User: The target is histone deacetylase complex subunit SAP18.

Target sequence: MALESRLAQDTTQREPDKPIDREKTCPLLLRVFTSKTGHHHRTDEFARGSAPTSELQIYTWLDATLKELTSLVKEVNPEARRKGTHFSFAIVYPDPKRPVYRVREIGSTIAGRKGADDIMTLQSQKFQIGDFLDIAITLAGRGPPLPSRMLRPY

Starting minibinder: MSDRELAKEFERLLEEEAERQDKKLKEGKITREELIEEKQKYFEKLFKEFFPKFKNKKYFLRLLQIKKFR

The predicted pose of the binder on its target:
Amino acid sequence: MALESRLAQDTTQREPDKPIDREKTCPLLLRVFTSKTGHHHRTDEFARGSAPTSELQIYTWLDATLKELTSLVKEVNPEARRKGTHFSFAIVYPDPKRPVYRVREIGSTIAGRKGADDIMTLQSQKFQIGDFLDIAITLAGRGPPLPSRMLRPY
Amino acid sequence: MSDRELAKEFERLLEEEAERQDKKLKEGKITREELIEEKQKYFEKLFKEFFPKFKNKKYFLRLLQIKKFR
Repeated sequence: MALESRLAQDTTQREPDKPIDREKTCPLLLRVFTSKTGHHHRTDEFARGSAPTSELQIYTWLDATLKELTSLVKEVNPEARRKGTHFSFAIVYPDPKRPVYRVREIGSTIAGRKGADDIMTLQSQKFQIGDFLDIAITLAGRGPPLPSRMLRPY
Repeated sequence: MSDRELAKEFERLLEEEAERQDKKLKEGKITREELIEEKQKYFEKLFKEFFPKFKNKKYFLRLLQIKKFR
């Protein structure tokens, strides 16, 4: 009971993000790596000029939200469009002291559901030039088999 | 030119250059890091050339969604 007055006081400080005028700013080419195992790639998969073989290249701005990025990934991965599909986002960045990369998870989204991280931006998570984005996808459960002309290879 | 015709030309030029760049990588003439730098430079060149020509700037900005998995 004694701390109820303190619960109303949220001292969370937000670093102000510089607004991006997309009409005046050339988009950045993002290197995005996806995994359908539900696990992020290991740090040793990013060693010195090496990267996972599956790479998605996205032209976007640093104020892109995780929801916006989820929509882009679903555009090229039809099987990930199923409601309930989970998308875990991580920034892959160089270790300041060693010639290796590190993987830092930042948030997640779920297809067809609103989530707290939907509005999170890359710049709010201190994404920097030279970083990569790694997305671990956990596919929703399996539906019945579909006729062959509607298979995922389209 | 209409915005739709400009969009088709922008996409054609990007696809055409992407084919040349991917061929260089496949032939070992550039590294993957060099490929990414070349893609960024070419994209910036086309962005500067085409963006002022669009009547609907928001339509053009939507075109900048990813076109192909690479």

Expert: Every structure and effect here comes from computational prediction, and none is measured in an experiment.

User: What does F47M+L61D do?

Expert: The predicted effect is strongly negative. In the starting binder, F47 in helix 2 rests on target T25, C26 and P27, and L61 in helix 3 on target R22, E23 and W61. The mutant has no reliable pose. Losing a ring and placing an acid near target E23 could both contribute.

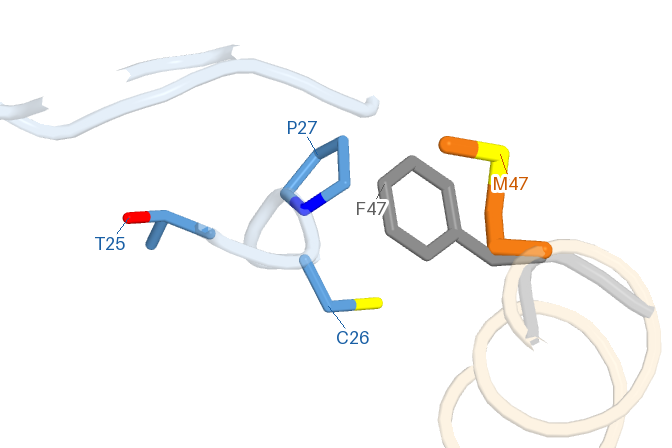
F47M overlaid on the earlier pose beside target T25, C26 and P27, with the old side chain gray, the new orange and target residues blue. Each close-up shows one of several predicted models, with close polar atoms joined by dashes; the text follows the consensus of the predictions, so the two can differ.

User: What about R32W?

Expert: The predicted effect is neutral. In helix 2, binder R32 forms a salt bridge with target E55 but sits near the like-charged R31. Tryptophan instead lies against target R31, G49, S50, A51 and F132. The new packing and relieved repulsion may just offset the lost bridge.

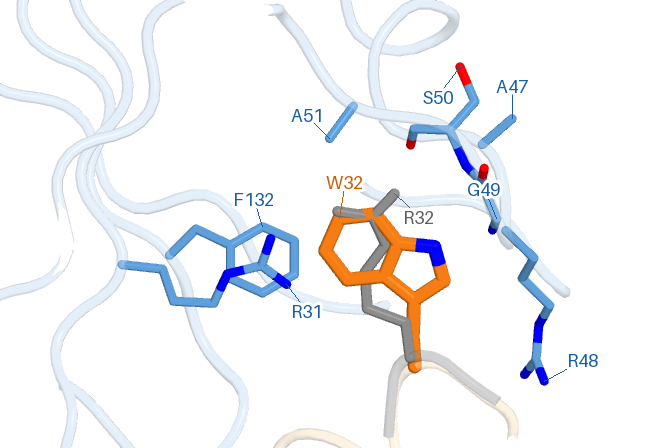
R32W near target R31, G49 and F132, with the old binder overlaid on the new pose.

User: And L61H+I66Q?

Expert: Little changes in the prediction. Binder H61 keeps leucine's partners and adds a hydrogen bond to the target R22 backbone. In the loop after helix 3, binder I66 packs against target I58, whereas Q66 only grazes E75. Both positions seem to tolerate polar residues, unless a gain hides a loss.

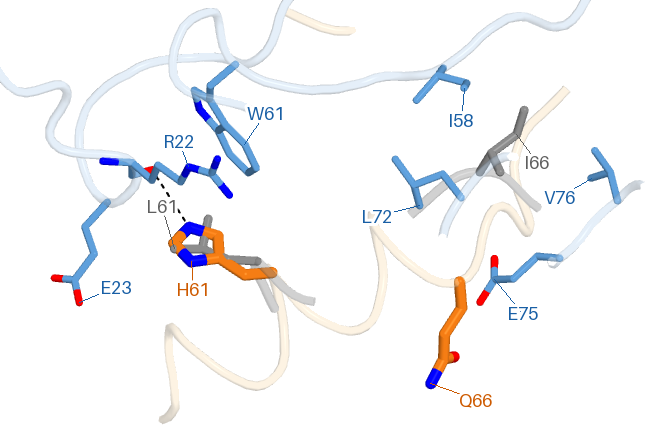
L61H+I66Q with target R22, E23, I58, W61 and E75.

User: How does Q40W+R70Y fare?

Expert: Its predicted effect is negative. Binder Q40, in helix 2, hydrogen-bonds to the backbone of target P27 and L29, while R70, in the binder's strand, only brushes target E55, L56 and Q57. The mutant's placement is uncertain, but tryptophan probably cannot reproduce those amide bonds.

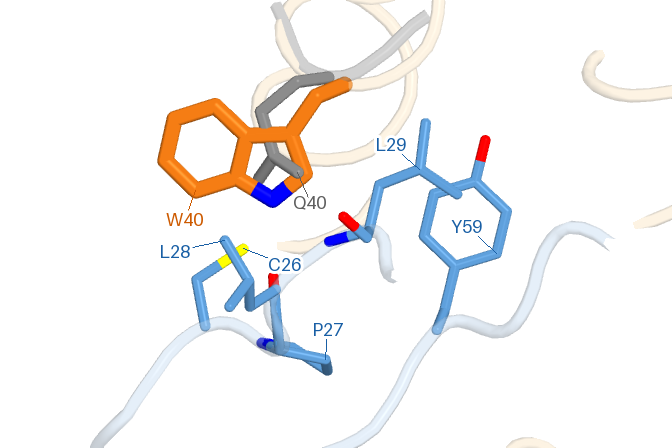
Q40W overlaid on the earlier pose near target P27, L28 and L29.

User: What happens with K57E?

Expert: This mutation has a negative predicted effect. Binder K57, in helix 3, has no stable target contact, and the mutant has no dependable pose, so contacts do not explain it. Repulsion from nearby target E23 is one possibility.

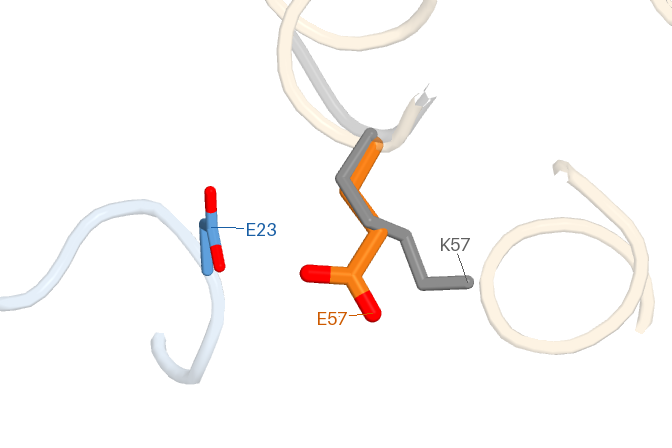
K57E overlaid on the earlier pose near target E23.

User: What about Q40E+F69L+R70Y?

Expert: The predicted effect is negative, with no trustworthy pose. Binder F69 and R70 only skim the target strand around E55. Glutamate matches Q40 in shape but lacks its hydrogen-bond donor, which may matter against the target backbone, though the mutations cannot be separated.

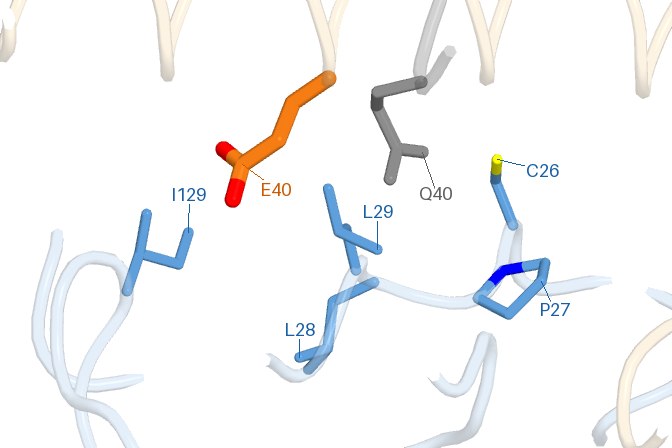
Q40E near target P27, L28 and L29.

User: And R32L+F43M?

Expert: The predicted effect is positive, making this the best design so far. Binder L32 packs against target R31 and G49, giving up both the salt bridge and the like-charge pairing. In helix 2, F43 covers target C26, P27 and Y59, while M43 touches only Y59. Relieved repulsion or methionine's flexibility may help, but neither is isolated.

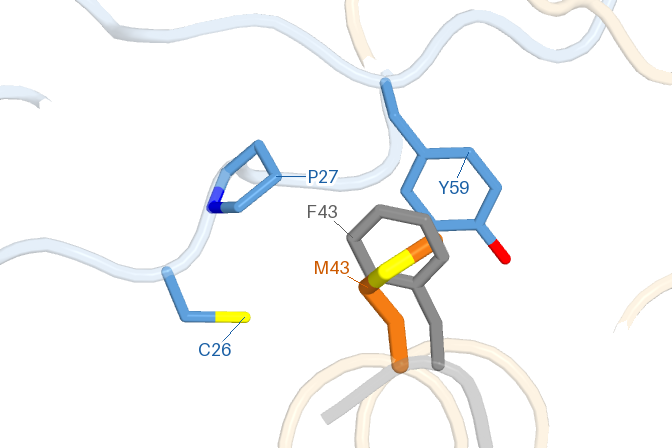
F43M with target C26, P27 and Y59.

User: What does Q40F+R70L do to that design?

Expert: It has a large negative predicted effect. Binder F40 rests on target L28 but loses the bonds to the P27 and L29 backbone, while L70 turns a glancing contact with target E55 into packing. Every Q40 replacement has accompanied a decline, suggesting the amide matters, although each also changes binder position 70.

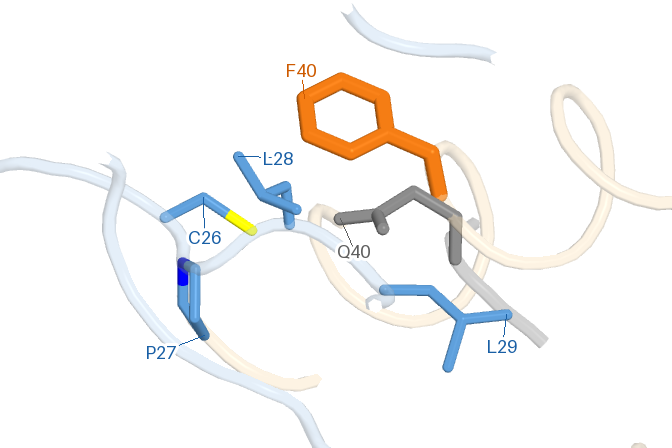
Q40F with target P27, L28 and L29.

User: How about M43L?

Expert: Here the predicted effect is negative. Binder L43 reaches target C26 and P27 as well as methionine's partner Y59, so extra contact is no guarantee of improvement. An unbranched, flexible chain may fit this spot more comfortably.

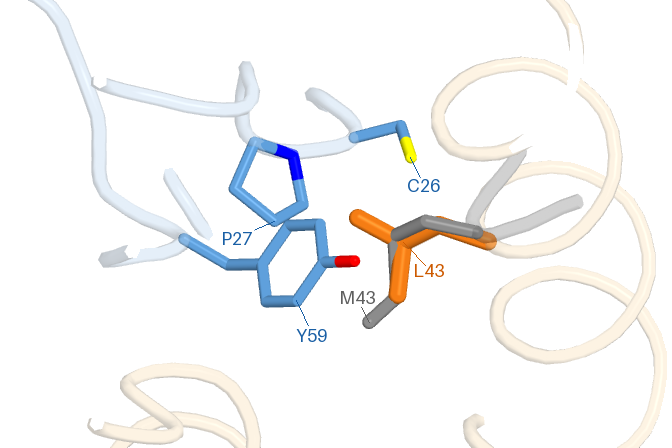
M43L with target C26, P27 and Y59.

User: And K39Q+F47W+Q65M?

Expert: Together their predicted effect is negative. In helix 2, binder Q39 keeps lysine's contact with target L29, and W47 adds target W61 to phenylalanine's partners. In the loop, binder Q65 touches target W61 and L72 and hydrogen-bonds to E68, whereas M65 only packs on L72 and E75. The binder also shifts, and its new packing apparently fails to compensate.

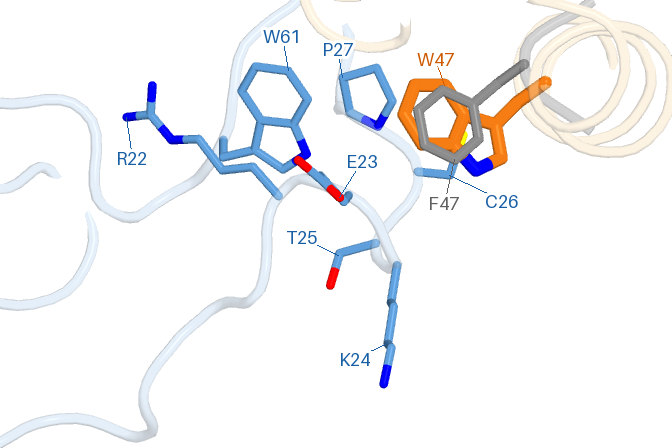
F47W with target T25, C26, P27 and W61.

User: What comes of K39N+E44K?

Expert: The predicted effect is sharply negative, and no convincing pose emerges. Binder K39 lies against target L29, and E44, also in helix 2, against C26. Asparagine may be too short, or the charge reversal may be unfavorable.

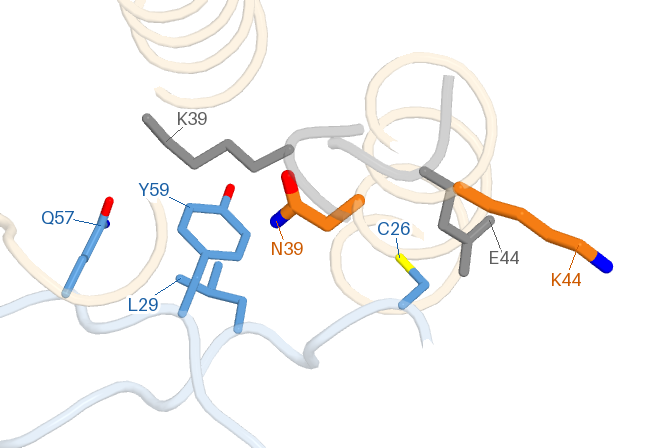
K39N+E44K with target C26, L29, Q57 and Y59.

User: What about K57L+L61D?

Expert: The pair has a negative predicted effect. Binder L57 leans on target E23, which lysine only grazes, but D61 nearly loses leucine's hold on target R22 and W61. Binder Q65 also loses target W61 and E68, despite new packing elsewhere. A short acid plausibly covers this surface poorly, whereas the larger histidine keeps the contacts.

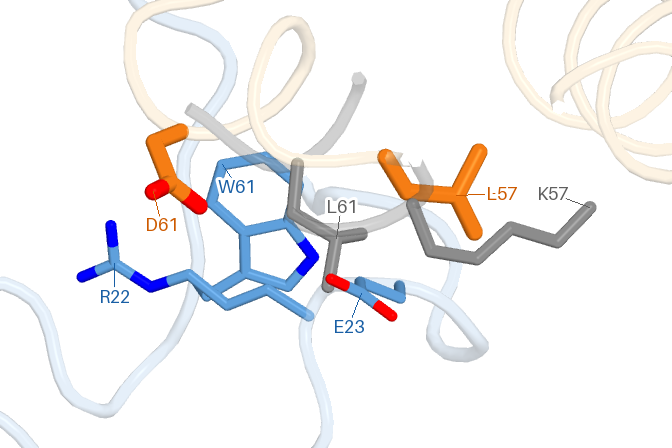
K57L+L61D near target R22, E23 and W61, with the old binder overlaid on the new pose.

User: And L64W+K68Y?

Expert: The predicted effect is negative and large. In helix 3, binder L64 sits against target P27 and W61, while tryptophan touches P27 and Y59 instead. In the strand, binder Y68 adds target L56 to lysine's contact with V76. Tryptophan may be too bulky for leucine's niche, though tyrosine could share the blame.

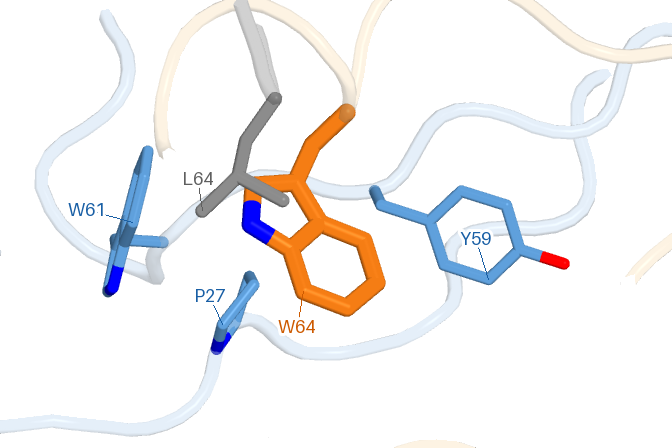
L64W with target P27, Y59 and W61.

User: How does M43F+F69I turn out?

Expert: Its predicted effect is negative. Binder F43 regains target C26 and P27, and I69, like phenylalanine, hardly meets the target. Meanwhile binder L64 and Q65 lose target W61, and Q65 loses L72 too. This fits a preference for methionine at 43, without ruling out a cost from F69I.

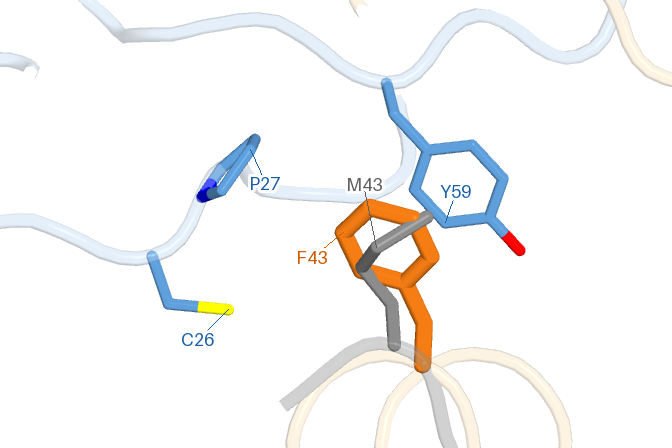
M43F with target C26, P27 and Y59.

User: What about K57N+Q65W?

Expert: The prediction shows a negative effect. Binder N57 gains a hydrogen bond to target E23, and K39 one to target Q57. However, binder W65 keeps only target L72, losing W61 and the E68 bond. As with M65, losing that polar link may outweigh the gains.

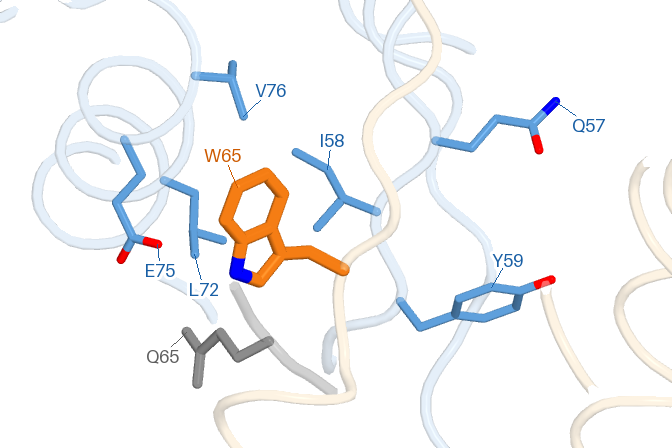
Q65W near target Y59, L72 and E75, with the old binder overlaid on the new pose.

User: And F51K?

Expert: The predicted effect is strongly positive, and this becomes the best design so far. Binder F51, in helix 2, simply packs on target E23. Lysine keeps that contact and hydrogen-bonds to the E23 backbone, and its charge probably suits the acidic neighbor. Binder F47 loses target P27, but M43 gains it, K57 settles against E23, and I66 forms a backbone hydrogen bond with target Y59.

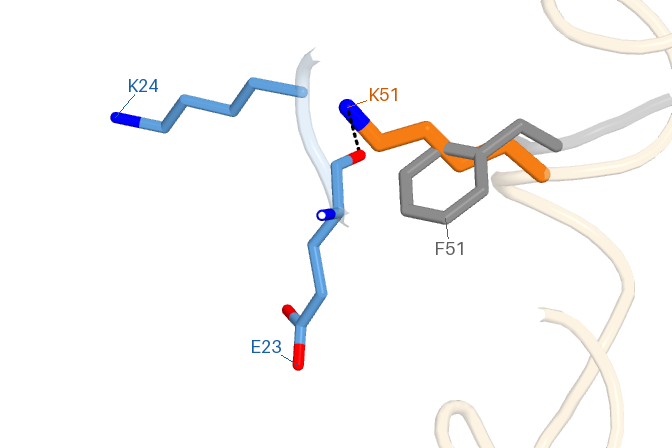
F51K with target E23 and K24.

User: What does I36L do from there?

Expert: The predicted effect is essentially nil, so I36 stays. In helix 2 it touches target L29 and R31, while leucine keeps only R31, and binder L32 loses its own R31 contact. This patch seems tolerant of a similar hydrophobic shape.

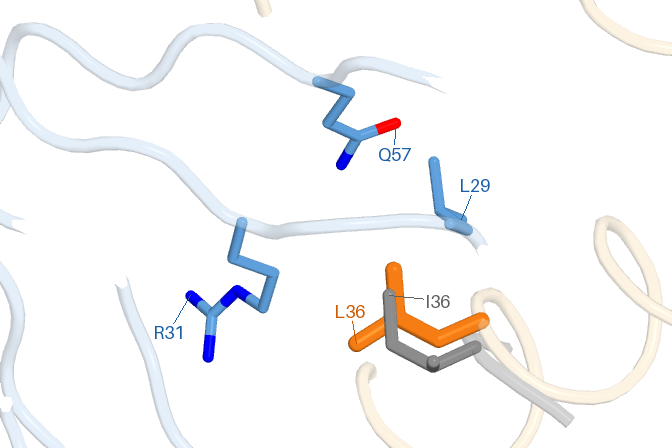
I36L with target L29, R31 and Q57.

User: And K39R+I66Q+R70Q?

Expert: The predicted effect is positive, so all three are kept. Binder R39 retains target L29 and adds a hydrogen bond to Q57, which I36 now also touches. Binder Q66 and Q70 preserve the backbone bonds to target Y59 and E55, and Q70 adds packing on E55. Arginine's longer reach may help, but no mutation earns the credit alone.

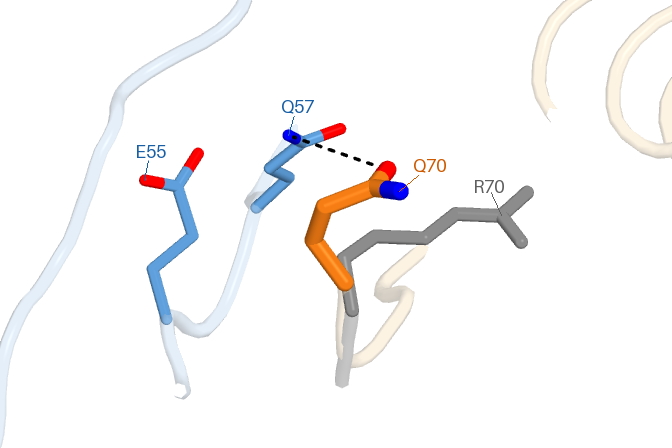
R70Q with target E55 and Q57.

User: Which design is best overall, and what does SAP18 want from a binder?

Expert: The best carries R32L+K39R+F43M+F51K+I66Q+R70Q. It has a confidently modelled interface and is predicted to be far better than the start.

Final sequence: MSDRELAKEFERLLEEEAERQDKKLKEGKITLEELIEERQKYMEKLFKEFKPKFKNKKYFLRLLQQKKFQ

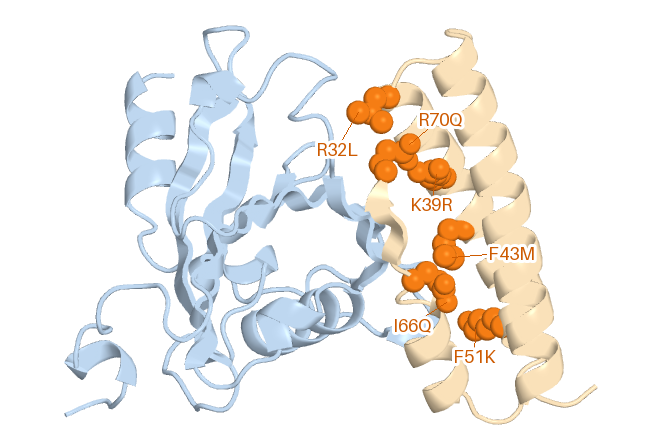
The final complex, with the target pale blue, the binder pale orange and side chains that differ from the start as orange spheres.

Along the target's 23–29 stretch, the predictions favor binder K51 bonding to the E23 backbone and flexible M43 against C26, P27 and Y59, the clearest individual preferences. Combined mutants also support keeping Q40 for its backbone bonds, along with E44 and F47. Around target W61, they favor leucine at binder positions 61 and 64, with histidine apparently tolerated at 61, and Q65 bonding to target T60 and E68.

Binder Q66, K68 and Q70 pair with target Y59, Q57 and E55 through backbone bonds, supported by R39 bonding to Q57 and K67 forming a salt bridge with E75. Binder positions 32 and 36 accept more than one hydrophobic residue.

The predictions disfavor leucine at 43 and glutamate at 57. With less certainty, they also disfavor aspartate at 61, replacing Q40 or Q65, combining N39 with K44, and tryptophan at 47 or 64.